A phenylalanine on one of the target's β-strands lay beneath both binding helices of the starting design, amid a broad patch of hydrophobic side chains. The target was an Algoriphagus protein annotated as an outer membrane insertion C-terminal signal, and the design was a 65-residue helical minibinder. All structures and outcomes here were computed, and none was checked by experiment.

Target sequence: MKKTLTIFFFLFGLIATAKAQVSAGVDIFSSDTFVTIGTNPDNDLFGEGRISTGGDIGIELMGGYNLIKKQDVNFYLGLGLGVNDDRRGNDFYIGVPFGLLVKPFGGAPNLGLVLEAAPIIPDETDSYFRAGFGFKYTFR

Starting design: DSFEKSFRLADALKEVSVEAVKNDNLELAAAAFLVVFFSSDSGDDDDDEVVEELRRLLRELRERQ

Predicted complex (target, then binder):
């Protein structure tokens, strides 16, 4: 477990030093709060790993595509796969996130604000709607 | 049921947001997400009212074109 996390972080760091832009951030959703690491969310196609900071441990992987890209805002659509370690054990889910990447400082490409919503479809519980906001910082 | 309610809300928000972004109306796009976020955060089951409000905003946006 700890060795796996170390290897993942090391490989992610190597990708960042090889020219890939890396982002770090936080998502504050109605159902959970995540700390995130991913690629540049302004890319046409981007990816993000999300680690829950709530009482239960959870991990989500999200891939997104910016369907509309403007100077100050992007609209994206994505797909998320996740697992929650809840009071009844692990619960797997699929999400269909969509949202806005807001670039509020015009020519400040490193910082983004995210407004995201997603229907969430767990395998053992009822579907629900997740919405929230986040902050992303992209290292250059 | 719960799936259908979630998808109706998602569809309404998606339509308003896409139309707002296409019209360079960042404020409306952001407002739509915030309305949904605060409605969902309360745990309120009045999603149908939120969907109707979003669809009214969509009609107004299209008419102002």

That phenylalanine was the target's Phe98. The binder's first helix ran across it, between the target's Phe129 and Phe75, and on to Ile68. The second helix laid the binder's Phe33 over the target's Phe98 to Leu100 and Leu115 to Ala117. Each trial made swaps in the parent sequence, the best design up to that point, and was compared with it.

Trial 1, L9S, was predicted to be harmful. Binder position 9, in the first helix, touched the target's Phe129 as either leucine or serine, but a small polar side chain probably covered that ring less well. The parent sequence kept its leucine.

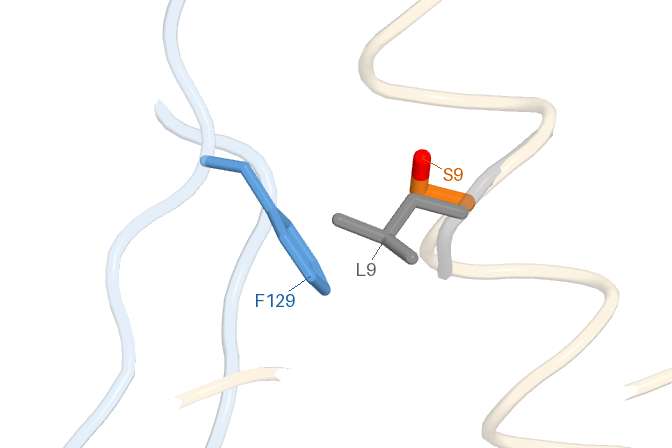
L9S beside the target's Phe129, with the old side chain gray, the new one orange and target residues blue. In every panel, a dashed line is a polar contact in that particular model; a bond that most other predictions lack is treated as absent in the text.

Trial 2, K14F, was expected to give a stronger binder. The lysine had rested on the target's Phe75 and Phe98, and the phenylalanine kept both while reaching Leu67 and Leu77. An aromatic ring plausibly suited this oily patch better than a charge-tipped chain. The swap entered the parent sequence.

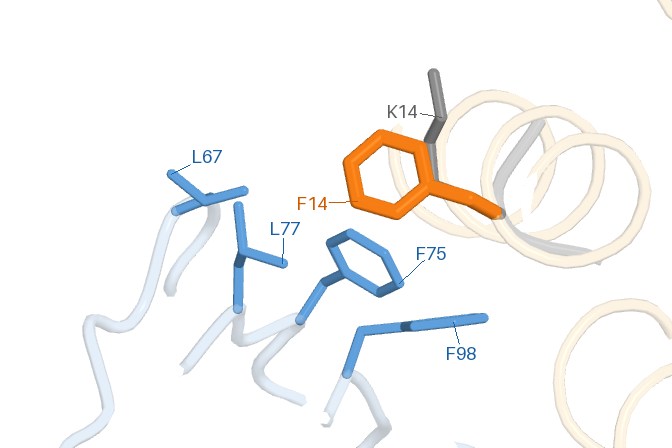
K14F with the target's Leu67, Phe75, Leu77 and Phe98.

Trial 3, L9T/K22D/F33R, was far less likely to bind, by the model. No reliable placement emerged, so there were no new contacts to inspect. The swaps had shortened the binder's side chain over the target's Phe129 and put a charge where the binder's Phe33 met a nonpolar surface, but their effects could not be separated.

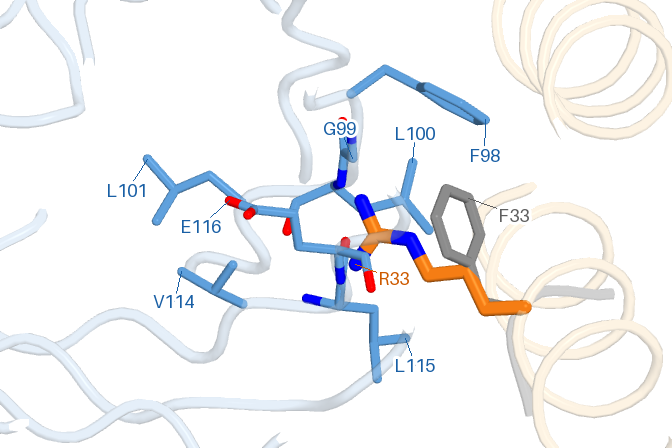
F33R, laid onto the earlier design's pose, near the target's Phe98, Leu100 and Leu115.

In trial 4, F3R/K5R/A30I/F33W was predicted to be harmless, though no gain, and was not kept. The binder's Trp33 covered the same target residues as the phenylalanine had, so there was apparently room for a larger ring. Its Arg3 gave up the target's Ile121, which the binder's Phe7 took over. The binder's Ile30 only grazed the target's Leu115, and position 5 stayed clear of the interface.

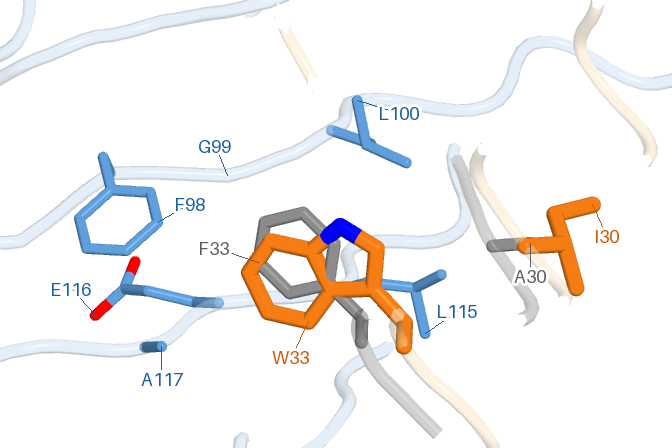
F33W and A30I with the target's Phe98, Leu100, Leu115 and Ala117.

Trial 5, L13Y/V18L/K22L/F33E, yielded what was expected to be a weaker binder. The binder's Tyr13 extended from the target's Phe98 to Ala117 and Phe129, its Leu18 stayed on Phe75, and its Leu22 added Ile68. The binder's Glu33 hydrogen-bonded to the backbone of the target's Gly132 but retained only Leu115 of the old ring's partners. A carboxylate on this greasy surface may have been costly, though no swap was isolated.

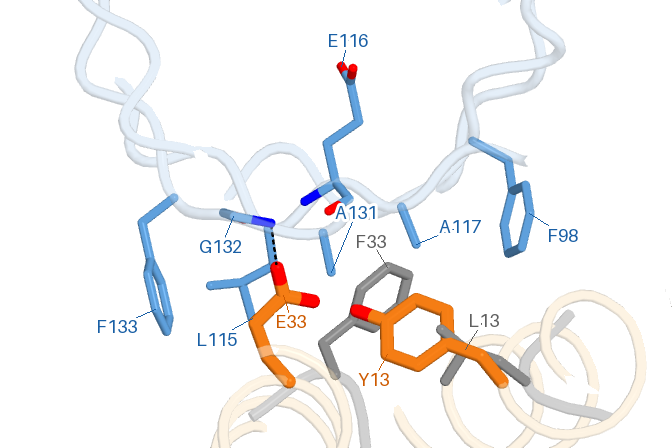
F33E and L13Y with the target's Phe98, Leu115, Ala117 and Gly132.

Trial 6, F3R/L26V/S40V, was predicted to be helpful and became the parent sequence. In the second helix, the binder's Ser40 had merely brushed the target's Ser30, whereas valine settled against Phe129, a natural partner for a nonpolar side chain. The binder's Val26 kept the target's Val73 but lost Val102. As its Arg3 drew back from the target's Ile121, its Phe7 engaged Ile121 and Pro119. The credit belonged to the set.

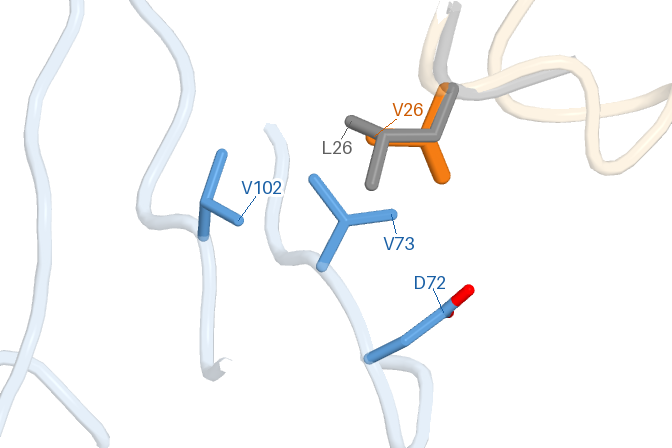
L26V with the target's Asp72, Val73 and Val102.

Trial 7, S2G/L9V/S17W/F33G, was expected to give a much weaker binder. With glycine at binder position 33, Trp17 reached over from the first helix to cover the same target residues, evidently without rescuing the design. The binder's Gly2 lost a hydrogen bond to the backbone of the target's Ser127, and its Val9 offered Phe129 a smaller side chain. Glycine also tends to destabilize helices, which may have added to the cost.

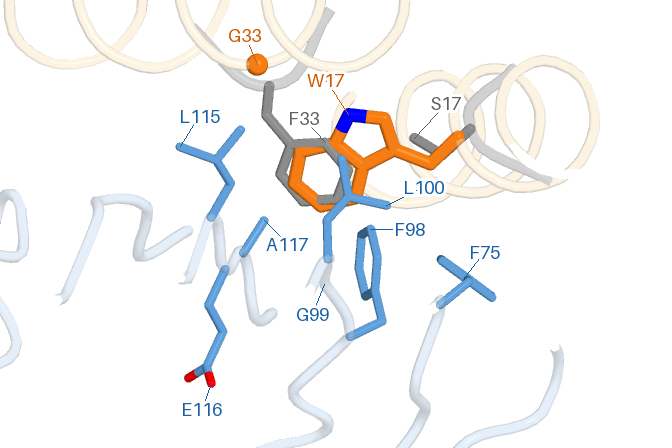
S17W and F33G with the target's Phe75, Phe98, Leu100 and Leu115.

For trial 8, V21F/K22Y/F33V/V36W, the model made binding far less likely and found no dependable arrangement of the chains. Large rings had replaced the binder's valines against the target's Ile68 and Phe129, while the ring at binder position 33 was gone. Crowding at the edges and a gap in the middle were possible causes.

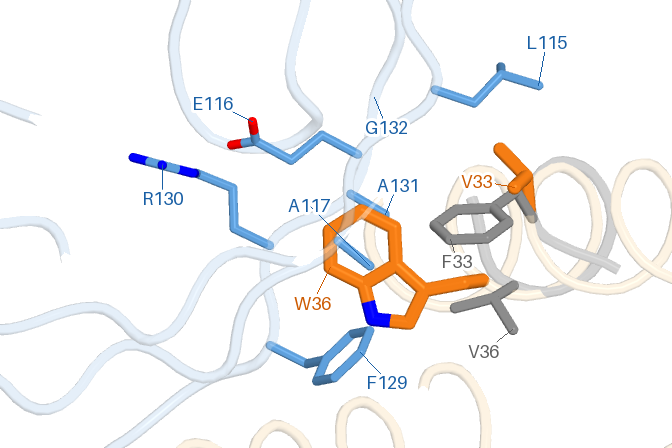
F33V and V36W, laid onto the earlier design's pose, near the target's Leu115, Ala117 and Phe129.

Trial 9, F7L/L13I/F33Y, was predicted to be harmful. The binder's Leu7 let go of the target's Pro119 and Ile121, and its Tyr33 lost Phe98. Its Ile13 still touched the target's Phe98, but the neighboring binder residue, Phe14, slipped off Leu67. Thinner packing in several places may have explained the result.

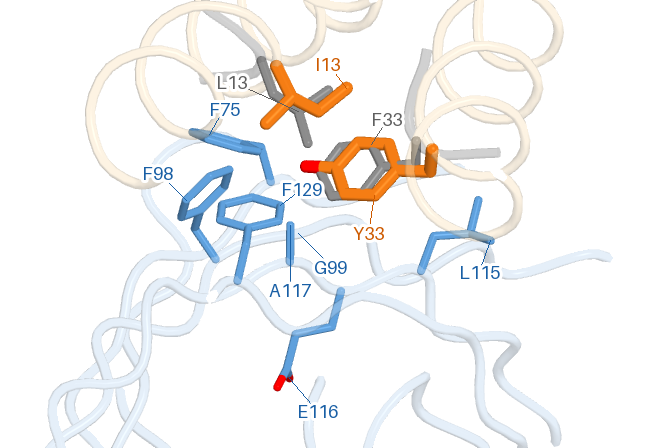
F33Y and L13I with the target's Phe75, Phe98, Leu115 and Phe129.

Trial 10, R3L/F7L/A30I, was about as likely to bind as the parent sequence, by the model, and was set aside. Here the binder's Leu7 held the target's Pro119, while its Leu3 took up Ile121 and Ser127. Its Ile30 reached the target's Val102 and Leu115 more fully than alanine could. This extra hydrophobic contact brought no net predicted benefit.

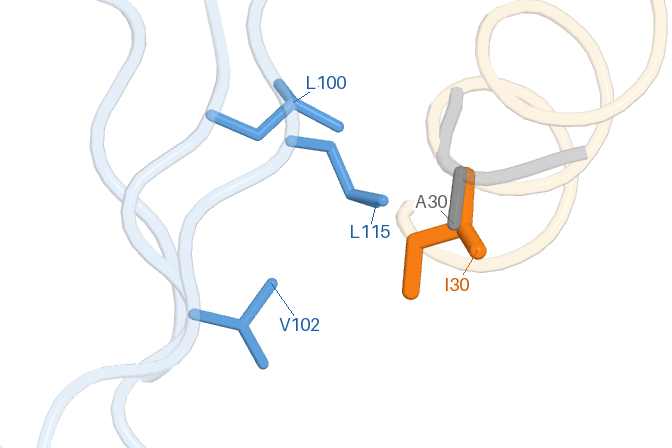
A30I with the target's Leu100, Val102 and Leu115.

Trial 11, L9I/L13V/V21S, was predicted to be very harmful, and the complex could not be modelled with confidence. The original first-helix residues had rested on the target's Phe129, Phe98 and Ile68, respectively. Reshaping or shrinking them all at once probably left too little well-fitted hydrophobic surface.

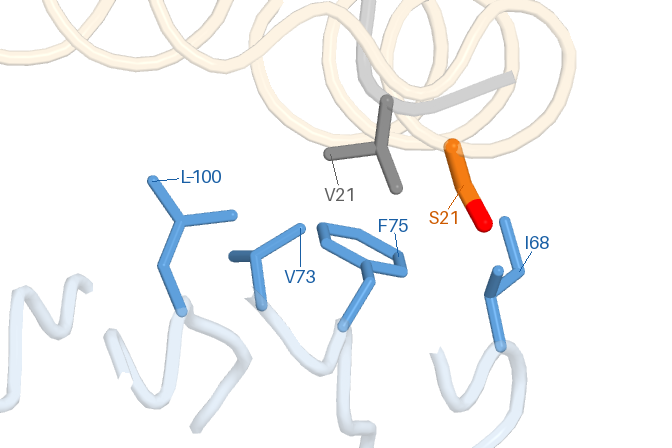
V21S, laid onto the earlier design's pose, near the target's Ile68, Val73 and Phe75.

Trial 12, V21A, was expected to give a far weaker binder. Alanine still met the target's Ile68 and added Phe75, but the backbone hydrogen bond to Lys70 disappeared. New contacts formed at the adjacent binder loop, while at the helix's other end the binder's Ser2 and Phe7 lost the target's Ser127, Pro119 and Ile121. Valine may therefore have acted as a spacer that set how the whole helix lay.

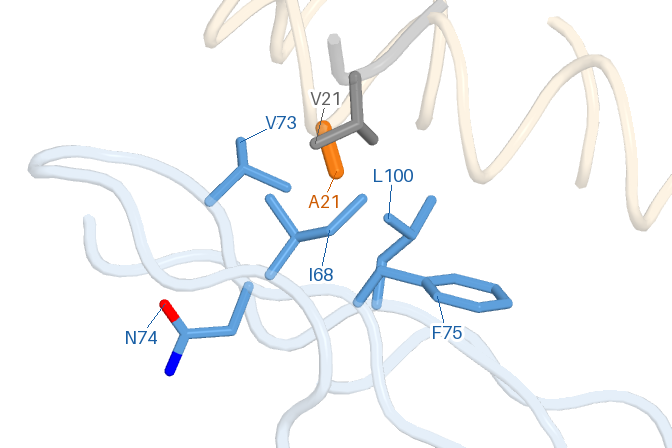
V21A with the target's Ile68, Val73 and Phe75.

Trial 13, F7L/F37M/D41R, was more likely to bind, by the model, and all its swaps were carried forward. The binder's Asp41 had hardly reached the target's Ser30, but the longer arginine lay against it and hydrogen-bonded to the backbone of Ile28 and Phe29. Backbone carbonyls suit arginine's donor groups, which may have contributed. The binder's Met37 kept the target's Ala131, Gly132 and Phe133 while releasing Ser30, and its Leu7 kept Pro119 but not Ile121.

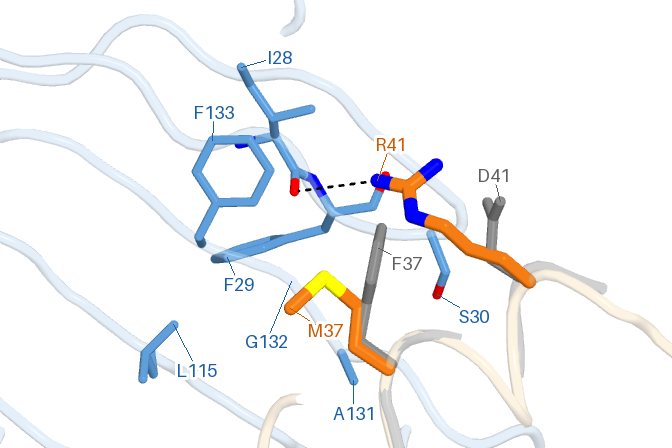
F37M and D41R with the target's Ile28, Phe29, Ser30 and Ala131 to Phe133.

In trial 14, V18L was predicted to be harmless but unhelpful, so valine stayed. Leucine preserved the contact with the target's Phe75 and added Ile68, while the binder's Ser6 lost Phe129. This first-helix position seemed to accept either aliphatic side chain.

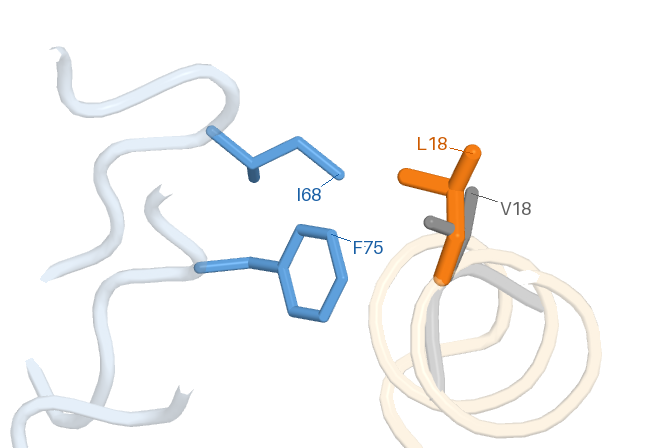
V18L with the target's Ile68 and Phe75.

Trial 15, L13F, made binding much less likely, by the model. Leucine had sat on the target's Phe98, but phenylalanine found no lasting partner. The binder shifted, and the start of its first helix lost the target's Ser127 and Phe129. The rigid ring probably could not fit where leucine had.

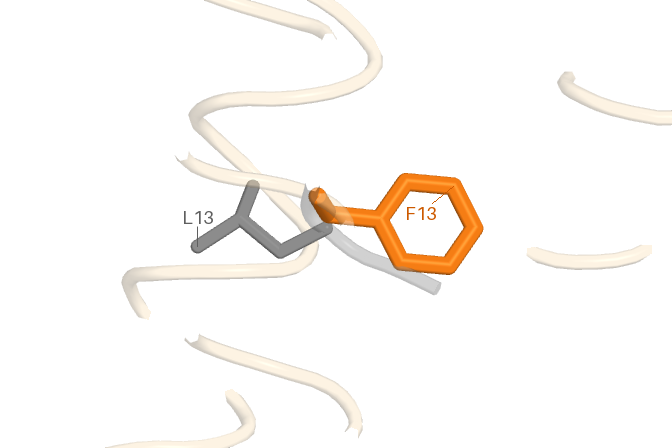
L13F, with the old binder laid onto the new pose and no target residue close enough to be drawn.

From trial 16, S6D/A10V/L34W, a weaker binder was expected. The binder's Ala10 had nestled among the target's Phe98, Pro119 and Phe129. Valine lost Pro119, the binder's Asp6 only skimmed Phe129, and nearby binder residues left Ser127 and Pro119. Added bulk or charge may have lifted this end of the helix, despite the binder's Trp34 gaining the target's Leu115 and Phe133.

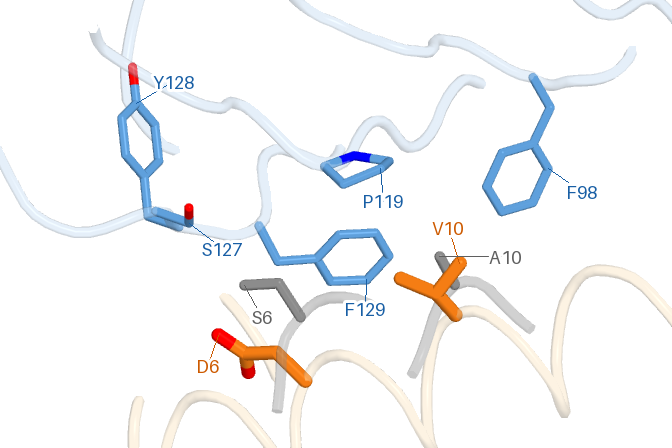
A10V and S6D with the target's Phe98, Pro119, Ser127 and Phe129.

Trial 17, A30I/M37F/L57I, was predicted to be neutral and left the parent sequence unchanged. The binder's Ile30 again reached the target's Val102 and Leu115, its Phe37 matched methionine's contacts, and position 57 in the third helix stayed off the target. The binder's Arg41 lost its hydrogen bonds, so either they were dispensable or the added packing offset them.

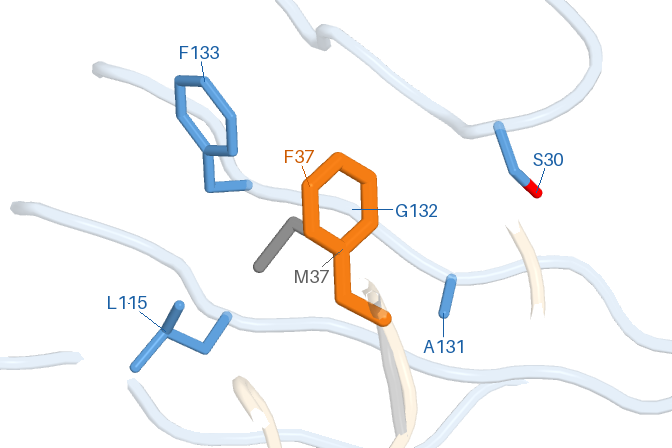
M37F with the target's Ser30, Leu115 and Ala131 to Phe133.

Trial 18, S17T/K22R/N23A/F33Q, was expected to give a stronger binder and was adopted. The binder's Thr17, with its extra methyl group, added the target's Leu100 to Phe75. Its Arg22 kept the target's Ile68 but lost the backbone hydrogen bond to Lys70, and its Ala23 made no steady contact. The binder's Gln33 retained only the target's Leu115, while its Leu13 and Leu34 picked up Phe129 and Leu115, respectively. The contacts did not readily explain the gain, but a ring at position 33 was evidently not essential in this setting.

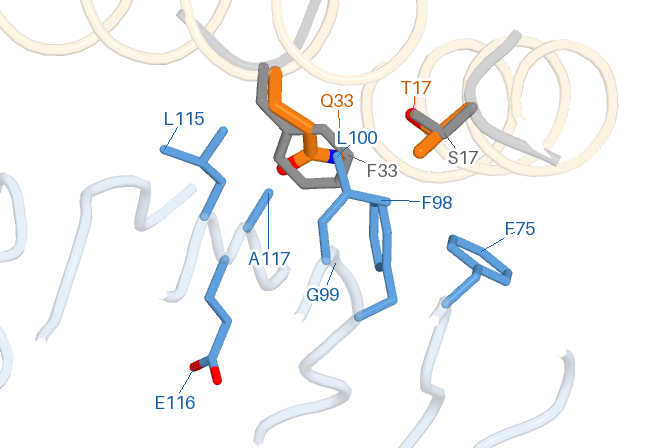
F33Q and S17T with the target's Phe75, Phe98, Leu100 and Leu115.

This was the best design overall, with a confidently modelled interface, and it was predicted to be far more likely to bind than the start. It carried F3R/F7L/K14F/S17T/K22R/N23A/L26V/F33Q/F37M/S40V/D41R.

Final design: DSREKSLRLADALFEVTVEAVRADNVELAAAAQLVVMFSVRSGDDDDDEVVEELRRLLRELRERQ

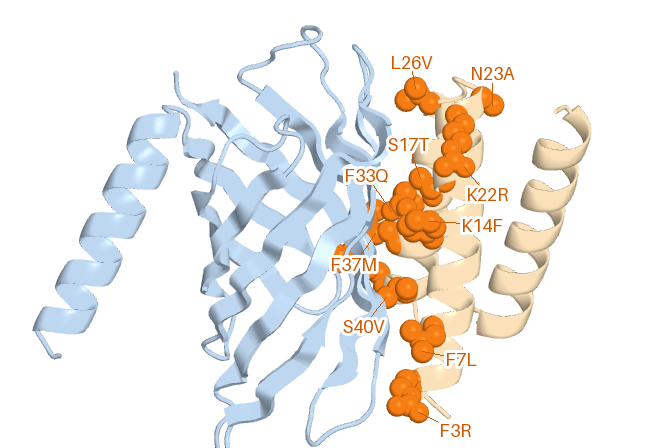
The whole final complex, with the target pale blue, the binder pale orange and the side chains that differ from the start as orange spheres.

For this target, the predictions favored a closely fitted hydrophobic face on the binder's first helix. Single swaps gave the firmest evidence: phenylalanine at binder position 14 against the target's Leu67, Phe75, Leu77 and Phe98; leucine at 9 on Phe129; leucine at 13 on Phe98; and valine at 21 by Ile68 and Lys70. Binder position 18 accepted valine or leucine.

Combined swaps gave softer support for alanine at binder position 10, threonine at 17, valine at 40 beside the target's Phe129, and arginine at 41 facing the backbone near Phe29. Binder position 37 accepted methionine or phenylalanine. Position 33 accommodated phenylalanine, tryptophan or, alongside other swaps, glutamine, whereas designs with a charged residue, glycine, valine or tyrosine there fared worse. The clearest things to avoid in the binder were a small polar residue at 9, a ring at 13 and a smaller side chain at 21, since the predictions favored keeping the first helix seated along its length over simply adding contacts.